# Reading a nanobody interface on ribosomal protein uS8

The nanobody covered a surface of small ribosomal subunit protein uS8 made of a loop, the helix that follows it and neighboring strands. This patch mixed aromatic and aliphatic side chains with exposed backbone and charged groups.

Target sequence: MNSTGIMVRMNVLADALKSINNAEKRGKRQVLIRPCSKVIVRFLTVMMKHGYIGEFEIIDDHRAGKIVVNLTGRLNKCGVISPRFDLQLKDLEKWQNNLLPSRQFGFIVLTTSAGIMDHEEARRKHTGGKILGFFF

Starting nanobody (VHH): QVQLQESGGGLVQPGGSLRLSCAASGSFRSINIMGWYRQAPGKQREQVATIGVGGSTEYADSVKGRFTISRDNAKNTVYLQMNSLKPEDTAVYYCNAQYMTRDGDYLESWGQGTQVTVSS

Predicted starting complex, target first:
Amino acid sequence: MNSTGIMVRMNVLADALKSINNAEKRGKRQVLIRPCSKVIVRFLTVMMKHGYIGEFEIIDDHRAGKIVVNLTGRLNKCGVISPRFDLQLKDLEKWQNNLLPSRQFGFIVLTTSAGIMDHEEARRKHTGGKILGFFF
Amino acid sequence: QVQLQESGGGLVQPGGSLRLSCAASGSFRSINIMGWYRQAPGKQREQVATIGVGGSTEYADSVKGRFTISRDNAKNTVYLQMNSLKPEDTAVYYCNAQYMTRDGDYLESWGQGTQVTVSS
Repeated sequence: MNSTGIMVRMNVLADALKSINNAEKRGKRQVLIRPCSKVIVRFLTVMMKHGYIGEFEIIDDHRAGKIVVNLTGRLNKCGVISPRFDLQLKDLEKWQNNLLPSRQFGFIVLTTSAGIMDHEEARRKHTGGKILGFFF
Repeated sequence: QVQLQESGGGLVQPGGSLRLSCAASGSFRSINIMGWYRQAPGKQREQVATIGVGGSTEYADSVKGRFTISRDNAKNTVYLQMNSLKPEDTAVYYCNAQYMTRDGDYLESWGQGTQVTVSS
């Protein structure tokens, strides 16, 4: 319960990214994520593609699943944007300026009709979507 | 850290209007999202309206067409114009901000809430 006495809604992606942030800050080489979800896996895949995390392994525990993520020390921050605002390509630069440390570092992650992807892929495919989060 | 100061709540008759304000102050690199949430007795807190970078807005279905969120970036202030108020809108309304610190942390702040009561 926060300082205002209000219960915060659970967001499994936000919790997962917070755990990763905390583990990176503490210099850990791995972090365990519970539960596993398709959105979490796809977000992690984008981060791994760009080398911000290492490989991860999905573990079937006959419940909601777990993910073991190898950490490289290259990730400074990741986070979720809630709610998922519609993001047209014309507005992308504004979001980059507000969320990312510079034009050349970091990624915005979108959910689109073609799947979860980073903003560079979205630009190449000429597709907008809803903003999901960021990492840098 | 960002601090939020709400104002504008009160008692109003059905069909009436109120305007809520919330001013943000403190240290930050950017305030990316501001918004309003509400909680009625015995219910979970719900999103009412949010406004993001570039003026993008999201509204709960129950308030579309009646409520309008706006933001004055120069004053770091968000407003909620509430028209055609119904008894179902009775709740404590909370201001929320999501912001980037100068150290690169992405944090959330909440106001203390302002009561809106709609009754005849």

All structures and outcomes here were predicted computationally, and none was tested by experiment. Numbering is sequential along each chain and follows no antibody scheme. Each step introduced mutations into the template, meaning the best design so far.

## The target loop from S82 to D86

Step 1 was Q98N, in CDR3, where the binder's glutamine hydrogen-bonded to the backbone of target S82. The mutation was predicted to be favorable for binding and entered the template. Asparagine kept the bond with a side chain one carbon shorter. Elsewhere, binder N32 gained contacts with target W95 and N98, and binder I33 with target P83, while some others disappeared, including that of framework R45 with target I6. The shorter link may have let CDR1 settle closer.

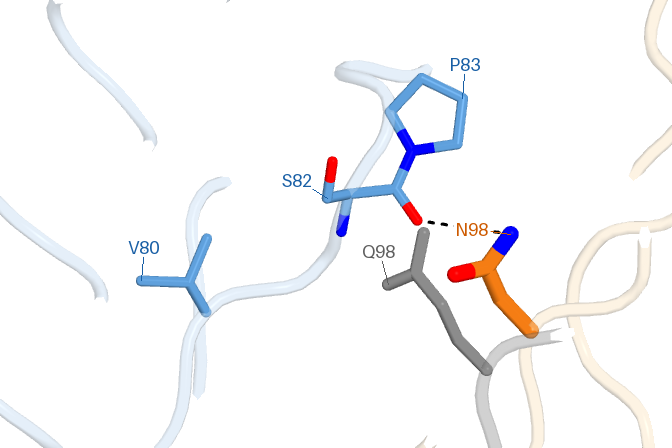
Q98N beside target V80, S82 and P83, with the old side chain in gray, the new one in orange and target residues in blue. In every panel, a dashed line is a polar contact in that particular model; only those that persist from model to model count as bonds in the text.

Step 2, E58K, reversed a charge in CDR2. The glutamate lay against target F85 and hydrogen-bonded to the backbone of target D86, close to that residue's negative charge. The variant behaved as a compromised binder in the prediction and was dropped. Lysine only grazed target R84, so losing the packing and the backbone bond probably outweighed any relief from repulsion.

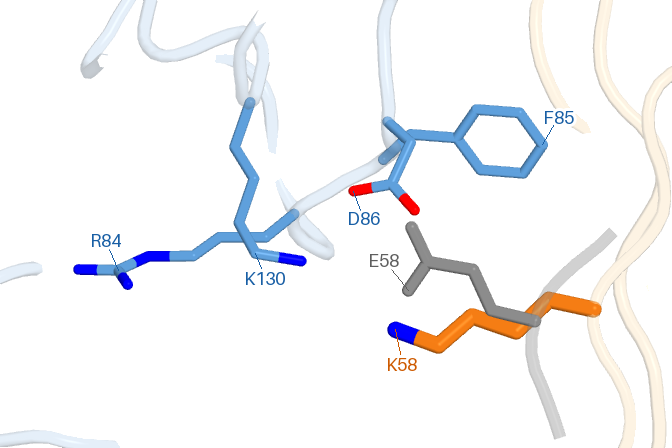
E58K with target R84, F85, D86 and K130.

Step 3, I51P+E58G, replaced the same glutamate along with an isoleucine that only brushed target F85. Against the template, the computed outcome was a large loss. No reliable binding arrangement emerged, leaving no contacts to interpret. Proline could have disturbed the strand leading into CDR2, and glycine removed an interacting side chain, but their effects could not be separated.

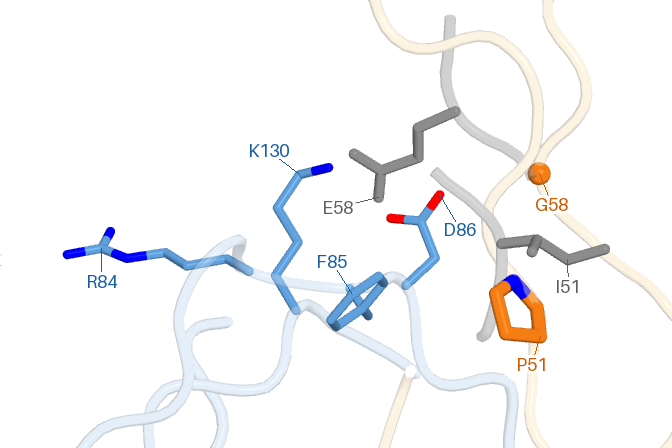
I51P+E58G near target R84, F85, D86 and K130.

Step 4 was G52V, at a CDR2 glycine in marginal contact with target F85. It yielded a binder predicted to be far looser than the template. Again the nanobody could not be placed with confidence. A branched side chain may have lacked room, or the turn may have needed a backbone shape that suits glycine.

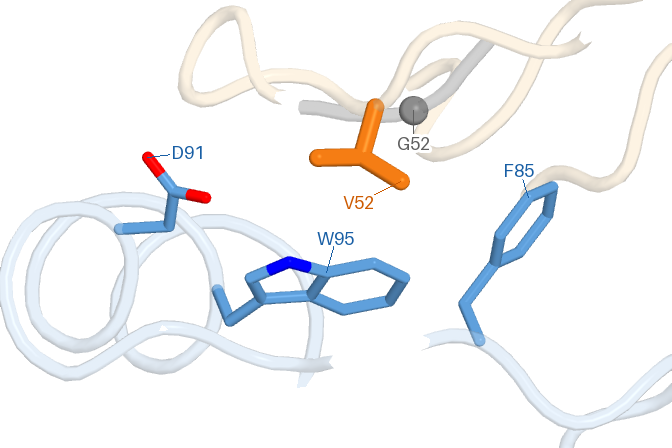
G52V with target F85, D91 and W95.

## Around target F85, W95 and F136

Step 5 combined T50V+G104D. Binder T50 rested on target F85, while G104 in CDR3 skimmed target K77, F134 and F136. The nanobody ended up with better predicted binding, and both mutations were carried forward. Valine stayed on F85 and aspartate packed against K77 and F136, although some contacts elsewhere were lost, including a bond from the binder's D103 backbone to K77. A methyl in place of a hydroxyl plausibly suited the aromatic ring, and an acid plausibly suited the lysine. Either mutation, or both, could have supplied the gain.

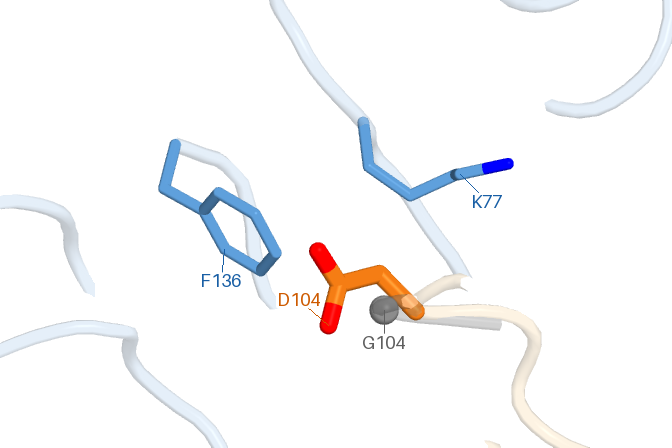
G104D beside target K77 and F136.

Step 6, N32L+I33M, changed CDR1. Binder N32 touched target W95 and hydrogen-bonded to target N98, and binder I33 lay against target P83, F85 and W95. With the pair present, the modelled hold on the target tightened, and this variant became the template. Leucine gave up the hydrogen bond but packed against target W95, N98 and L99, while methionine kept the isoleucine's partners. Binder V53, S56 and M100 also gained contacts, with target N98, K90 and F136 respectively. Fuller nonpolar coverage of the helix was a likely reason, though neither mutation was tested alone.

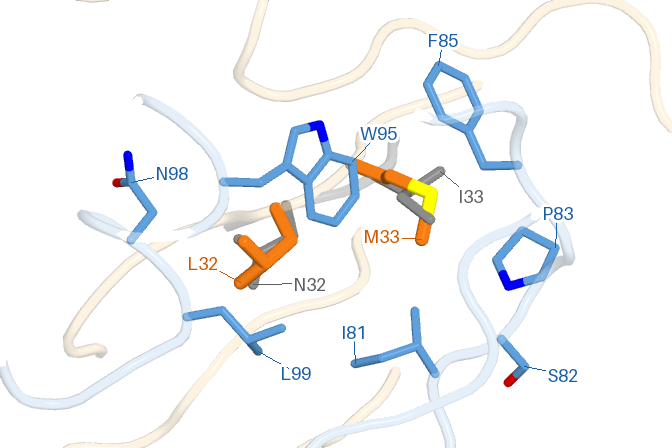
N32L+I33M among target P83, F85, W95, N98 and L99.

Step 7 was G54Y+D103E. Binder G54 sat just within reach of target D91, K94 and W95, and binder D103 grazed target K77. The pair was predicted to be strongly unfavorable. Tyrosine packed against K94 and W95, and glutamate remained marginal, but binder V53 lost W95 and binder S56 lost its bond to target K90. The bulky ring may have pushed CDR2 off its other contacts, although a cost from D103E could not be excluded.

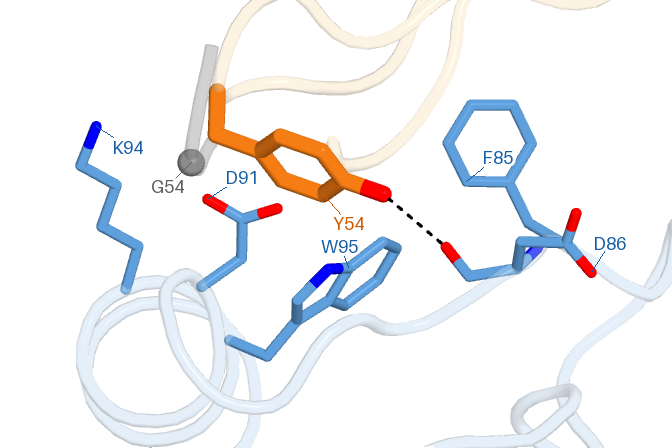
G54Y facing target F85, D91, K94 and W95.

In step 8, S30E+V50P, the binder lost a serine that touched target N98 and bonded to its backbone, and a valine that rested on target F85. The variant behaved as a severely compromised binder in the prediction. Both new residues still touched their partners, but the serine's hydrogen bond was gone, as was that between binder S56 and target K90. These modest changes hardly explained so large a loss. Proline within a strand, where it cannot donate a backbone hydrogen bond, was one suspect, and the added charge was another.

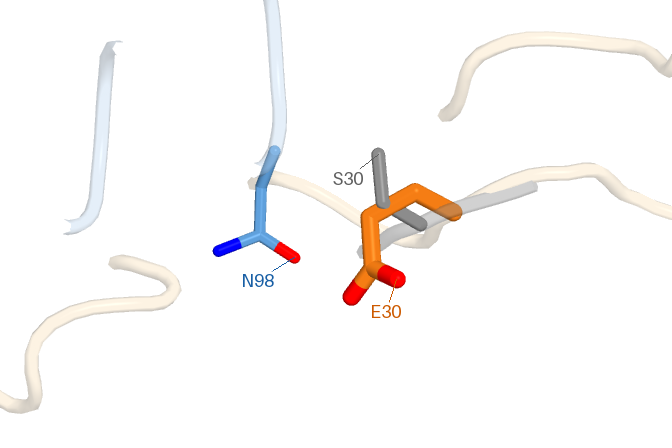
S30E beside target N98.

Step 9, M33I+D104N, altered the methionine on target P83, F85 and W95 and the aspartate on target F136. Relative to the template, the predicted outcome was a wash, so neither mutation was kept. Both replacements retained those contacts, although binder S56 again lost target K90. Unless opposite effects cancelled, neither the methionine nor the charge at binder position 104 was essential.

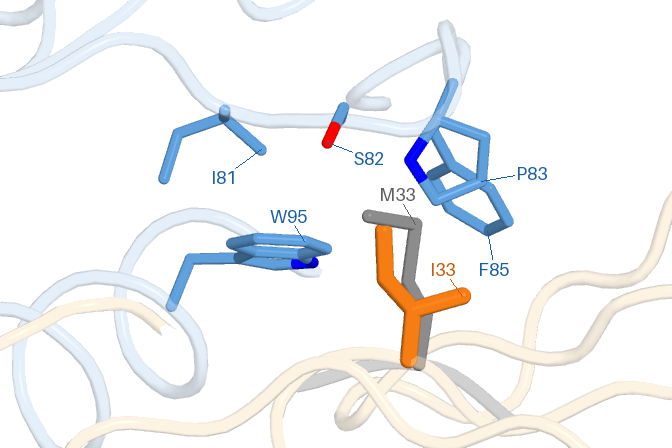
M33I with target P83, F85 and W95.

## CDR2 and the ends of the target helix

Step 10 was R29D+E58W. Binder R29 hydrogen-bonded to the backbone of target N98 and L99, while binder E58 engaged target F85 and the D86 backbone. Together the mutations yielded a much looser binder in the computation. The nanobody docked differently, with tryptophan keeping the glutamate's partners and aspartate finding no stable contact. An acid may have been unwelcome near the carbonyls at the helix end, or the large indole may have forced the shift.

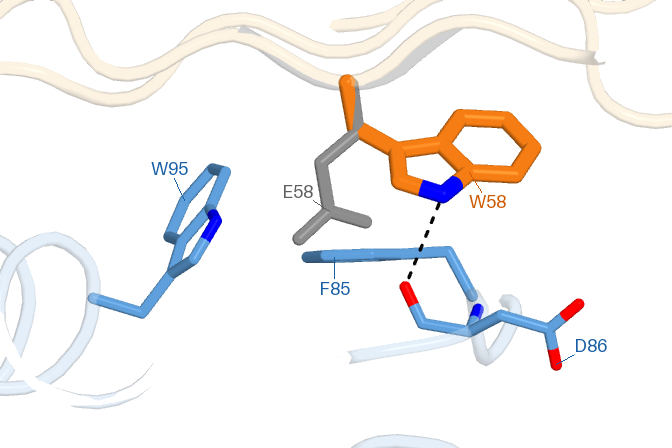
E58W with target F85, D86 and W95, the old binder superimposed on the new pose.

Step 11, V50Q, replaced the binder's valine on target F85. The nanobody ended up binding worse than the template in the prediction. Glutamine still reached the ring, but the bond from binder S56 to target K90 disappeared. A longer, polar side chain probably fitted this spot less well than compact valine.

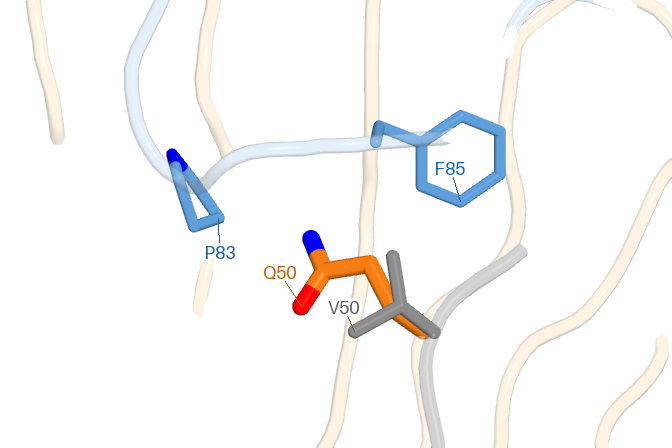
V50Q beside target P83 and F85.

Step 12 was I51M, at the binder residue that only brushed target F85. With methionine present, the predicted grip held about steady, and the template was unchanged. The new side chain was equally peripheral, suggesting that another nonpolar residue could serve here without affecting the interface.

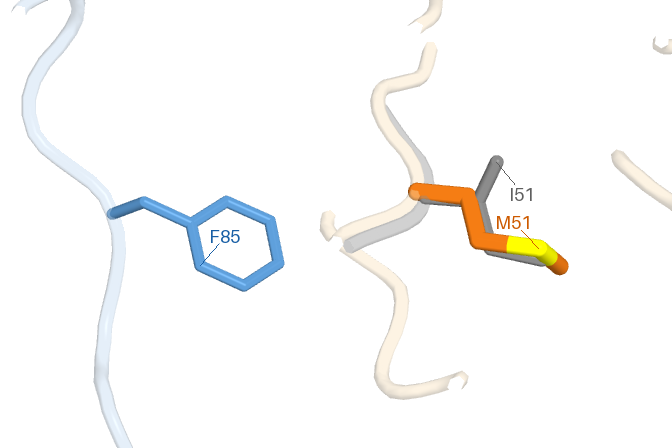
I51M near target F85.

Step 13 combined G54Q+N98G. Binder G54 lightly touched target D91, K94 and W95, and the binder's own N98 by now only grazed target S82 and P83. The combination was computed to be unfavorable. Glutamine packed against target F85, D91, K94 and W95 and hydrogen-bonded to W95, while the new glycine made no lasting contact. Binder D103 and E108 gained bonds to target K77 and S82 respectively, but binder S56 lost its bonds to target K90 and D91. Crowding in CDR2 or extra flexibility in CDR3 may have outweighed the added contacts.

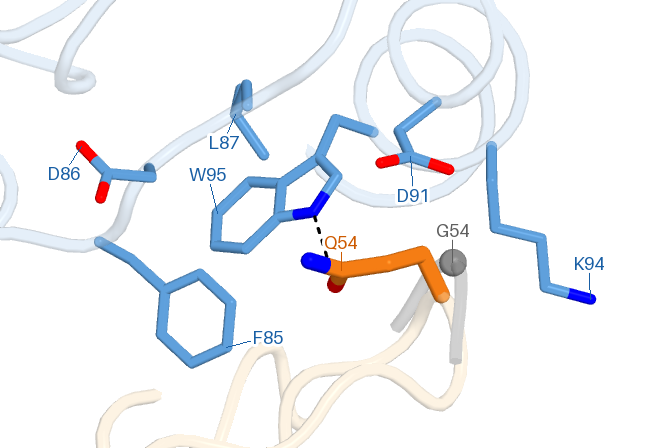
G54Q among target F85, D91, K94 and W95.

## Backbone contacts at target N98 and S82

Step 14, R29H, replaced the arginine that bonded to the backbone of target N98 and L99. In the prediction, the variant behaved much like the template, and it was not adopted. Histidine merely skimmed target N97 and N98. The arginine's bonds apparently added little, perhaps because water could satisfy the same exposed groups.

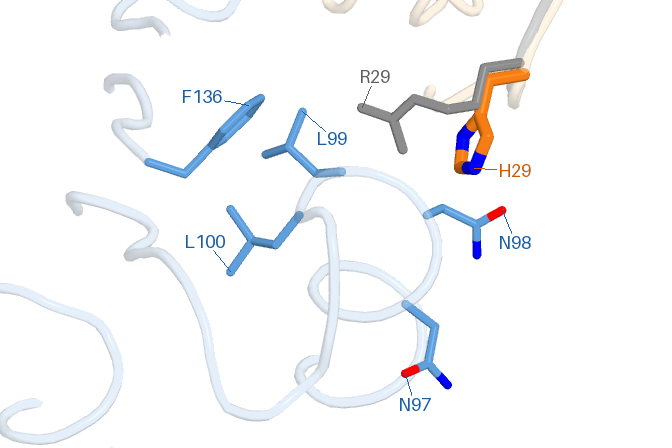
R29H near target N97, N98, L99 and L100.

Step 15 was S30F+Y106F. Binder S30 touched target N98 and bonded to its backbone, while binder Y106 lay on target I81 and F134 and bonded to the backbone of target S82. Compared with the template, the predicted result was a large loss. No trustworthy model of the complex emerged. Removing the tyrosine hydroxyl could have cost an anchor, or a ring at position 30 could have collided with the helix.

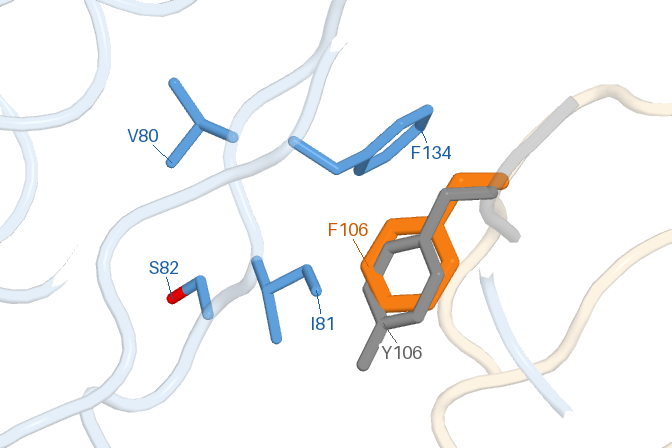
Y106F with target V80, I81, S82 and F134.

Step 16, S30A, changed only the serine that bonded to target N98. With alanine in place, the expected hold on the target stayed about the same, and the template was retained. Alanine kept the packing without the hydrogen bond. That bond therefore seemed dispensable, and its loss was unlikely to explain steps 8 and 15.

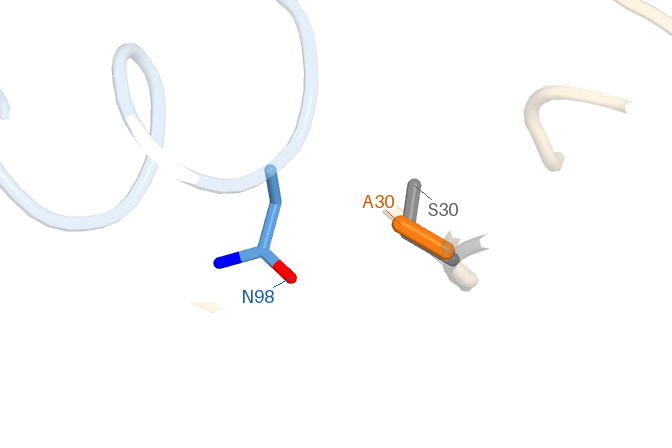
S30A beside target N98.

## The whole interface

The best design was the template from step 6, carrying N32L+I33M+T50V+Q98N+G104D. It was predicted to bind far better than the starting nanobody, with a confidently modelled interface.

Final sequence: QVQLQESGGGLVQPGGSLRLSCAASGSFRSILMMGWYRQAPGKQREQVAVIGVGGSTEYADSVKGRFTISRDNAKNTVYLQMNSLKPEDTAVYYCNANYMTRDDDYLESWGQGTQVTVSS

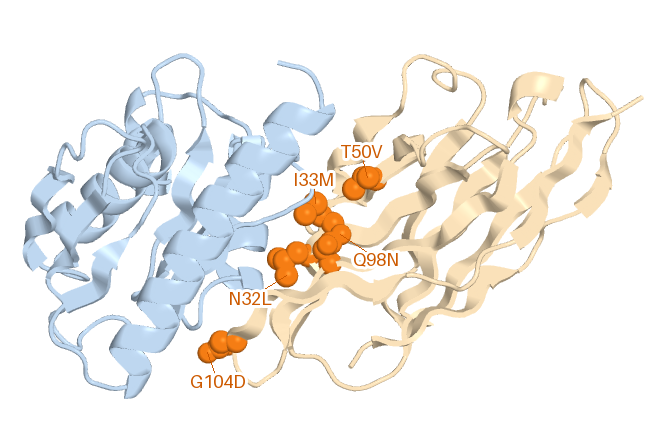
The final complex, with the target in pale blue, the binder in pale orange and side chains that differ from the start as orange spheres.

The predictions favored a nonpolar center over target P83, F85, W95 and L99, supplied by the binder's leucine at 32, methionine or isoleucine at 33, and valines at 50 and 53. In CDR3, M100, D104 and Y106 covered target I81, F134 and F136, and asparagine was preferred to glutamine at binder position 98. Polar contacts surrounded this center: binder S56 with target K90 and D91, binder E58 and Y106 with the target backbone, and binder D105 in a salt bridge with target K77. Positions 53, 56, 100 and 105 were never mutated, so their roles rested on modelled contacts alone.

The binder tolerated histidine at 29, alanine at 30 and methionine at 51. The predictions argued against valine in place of G52, glutamine at 50 and lysine at 58. With less certainty, because these mutations came in pairs, they also disfavored proline at 50 or 51, large residues at 54, acids at 29 or 30, glycine at 58 or 98, aromatic bulk at 30 or 58, and removal of the Y106 hydroxyl. Overall, they favored close nonpolar packing that left the CDR2 glycines and their polar neighbors undisturbed.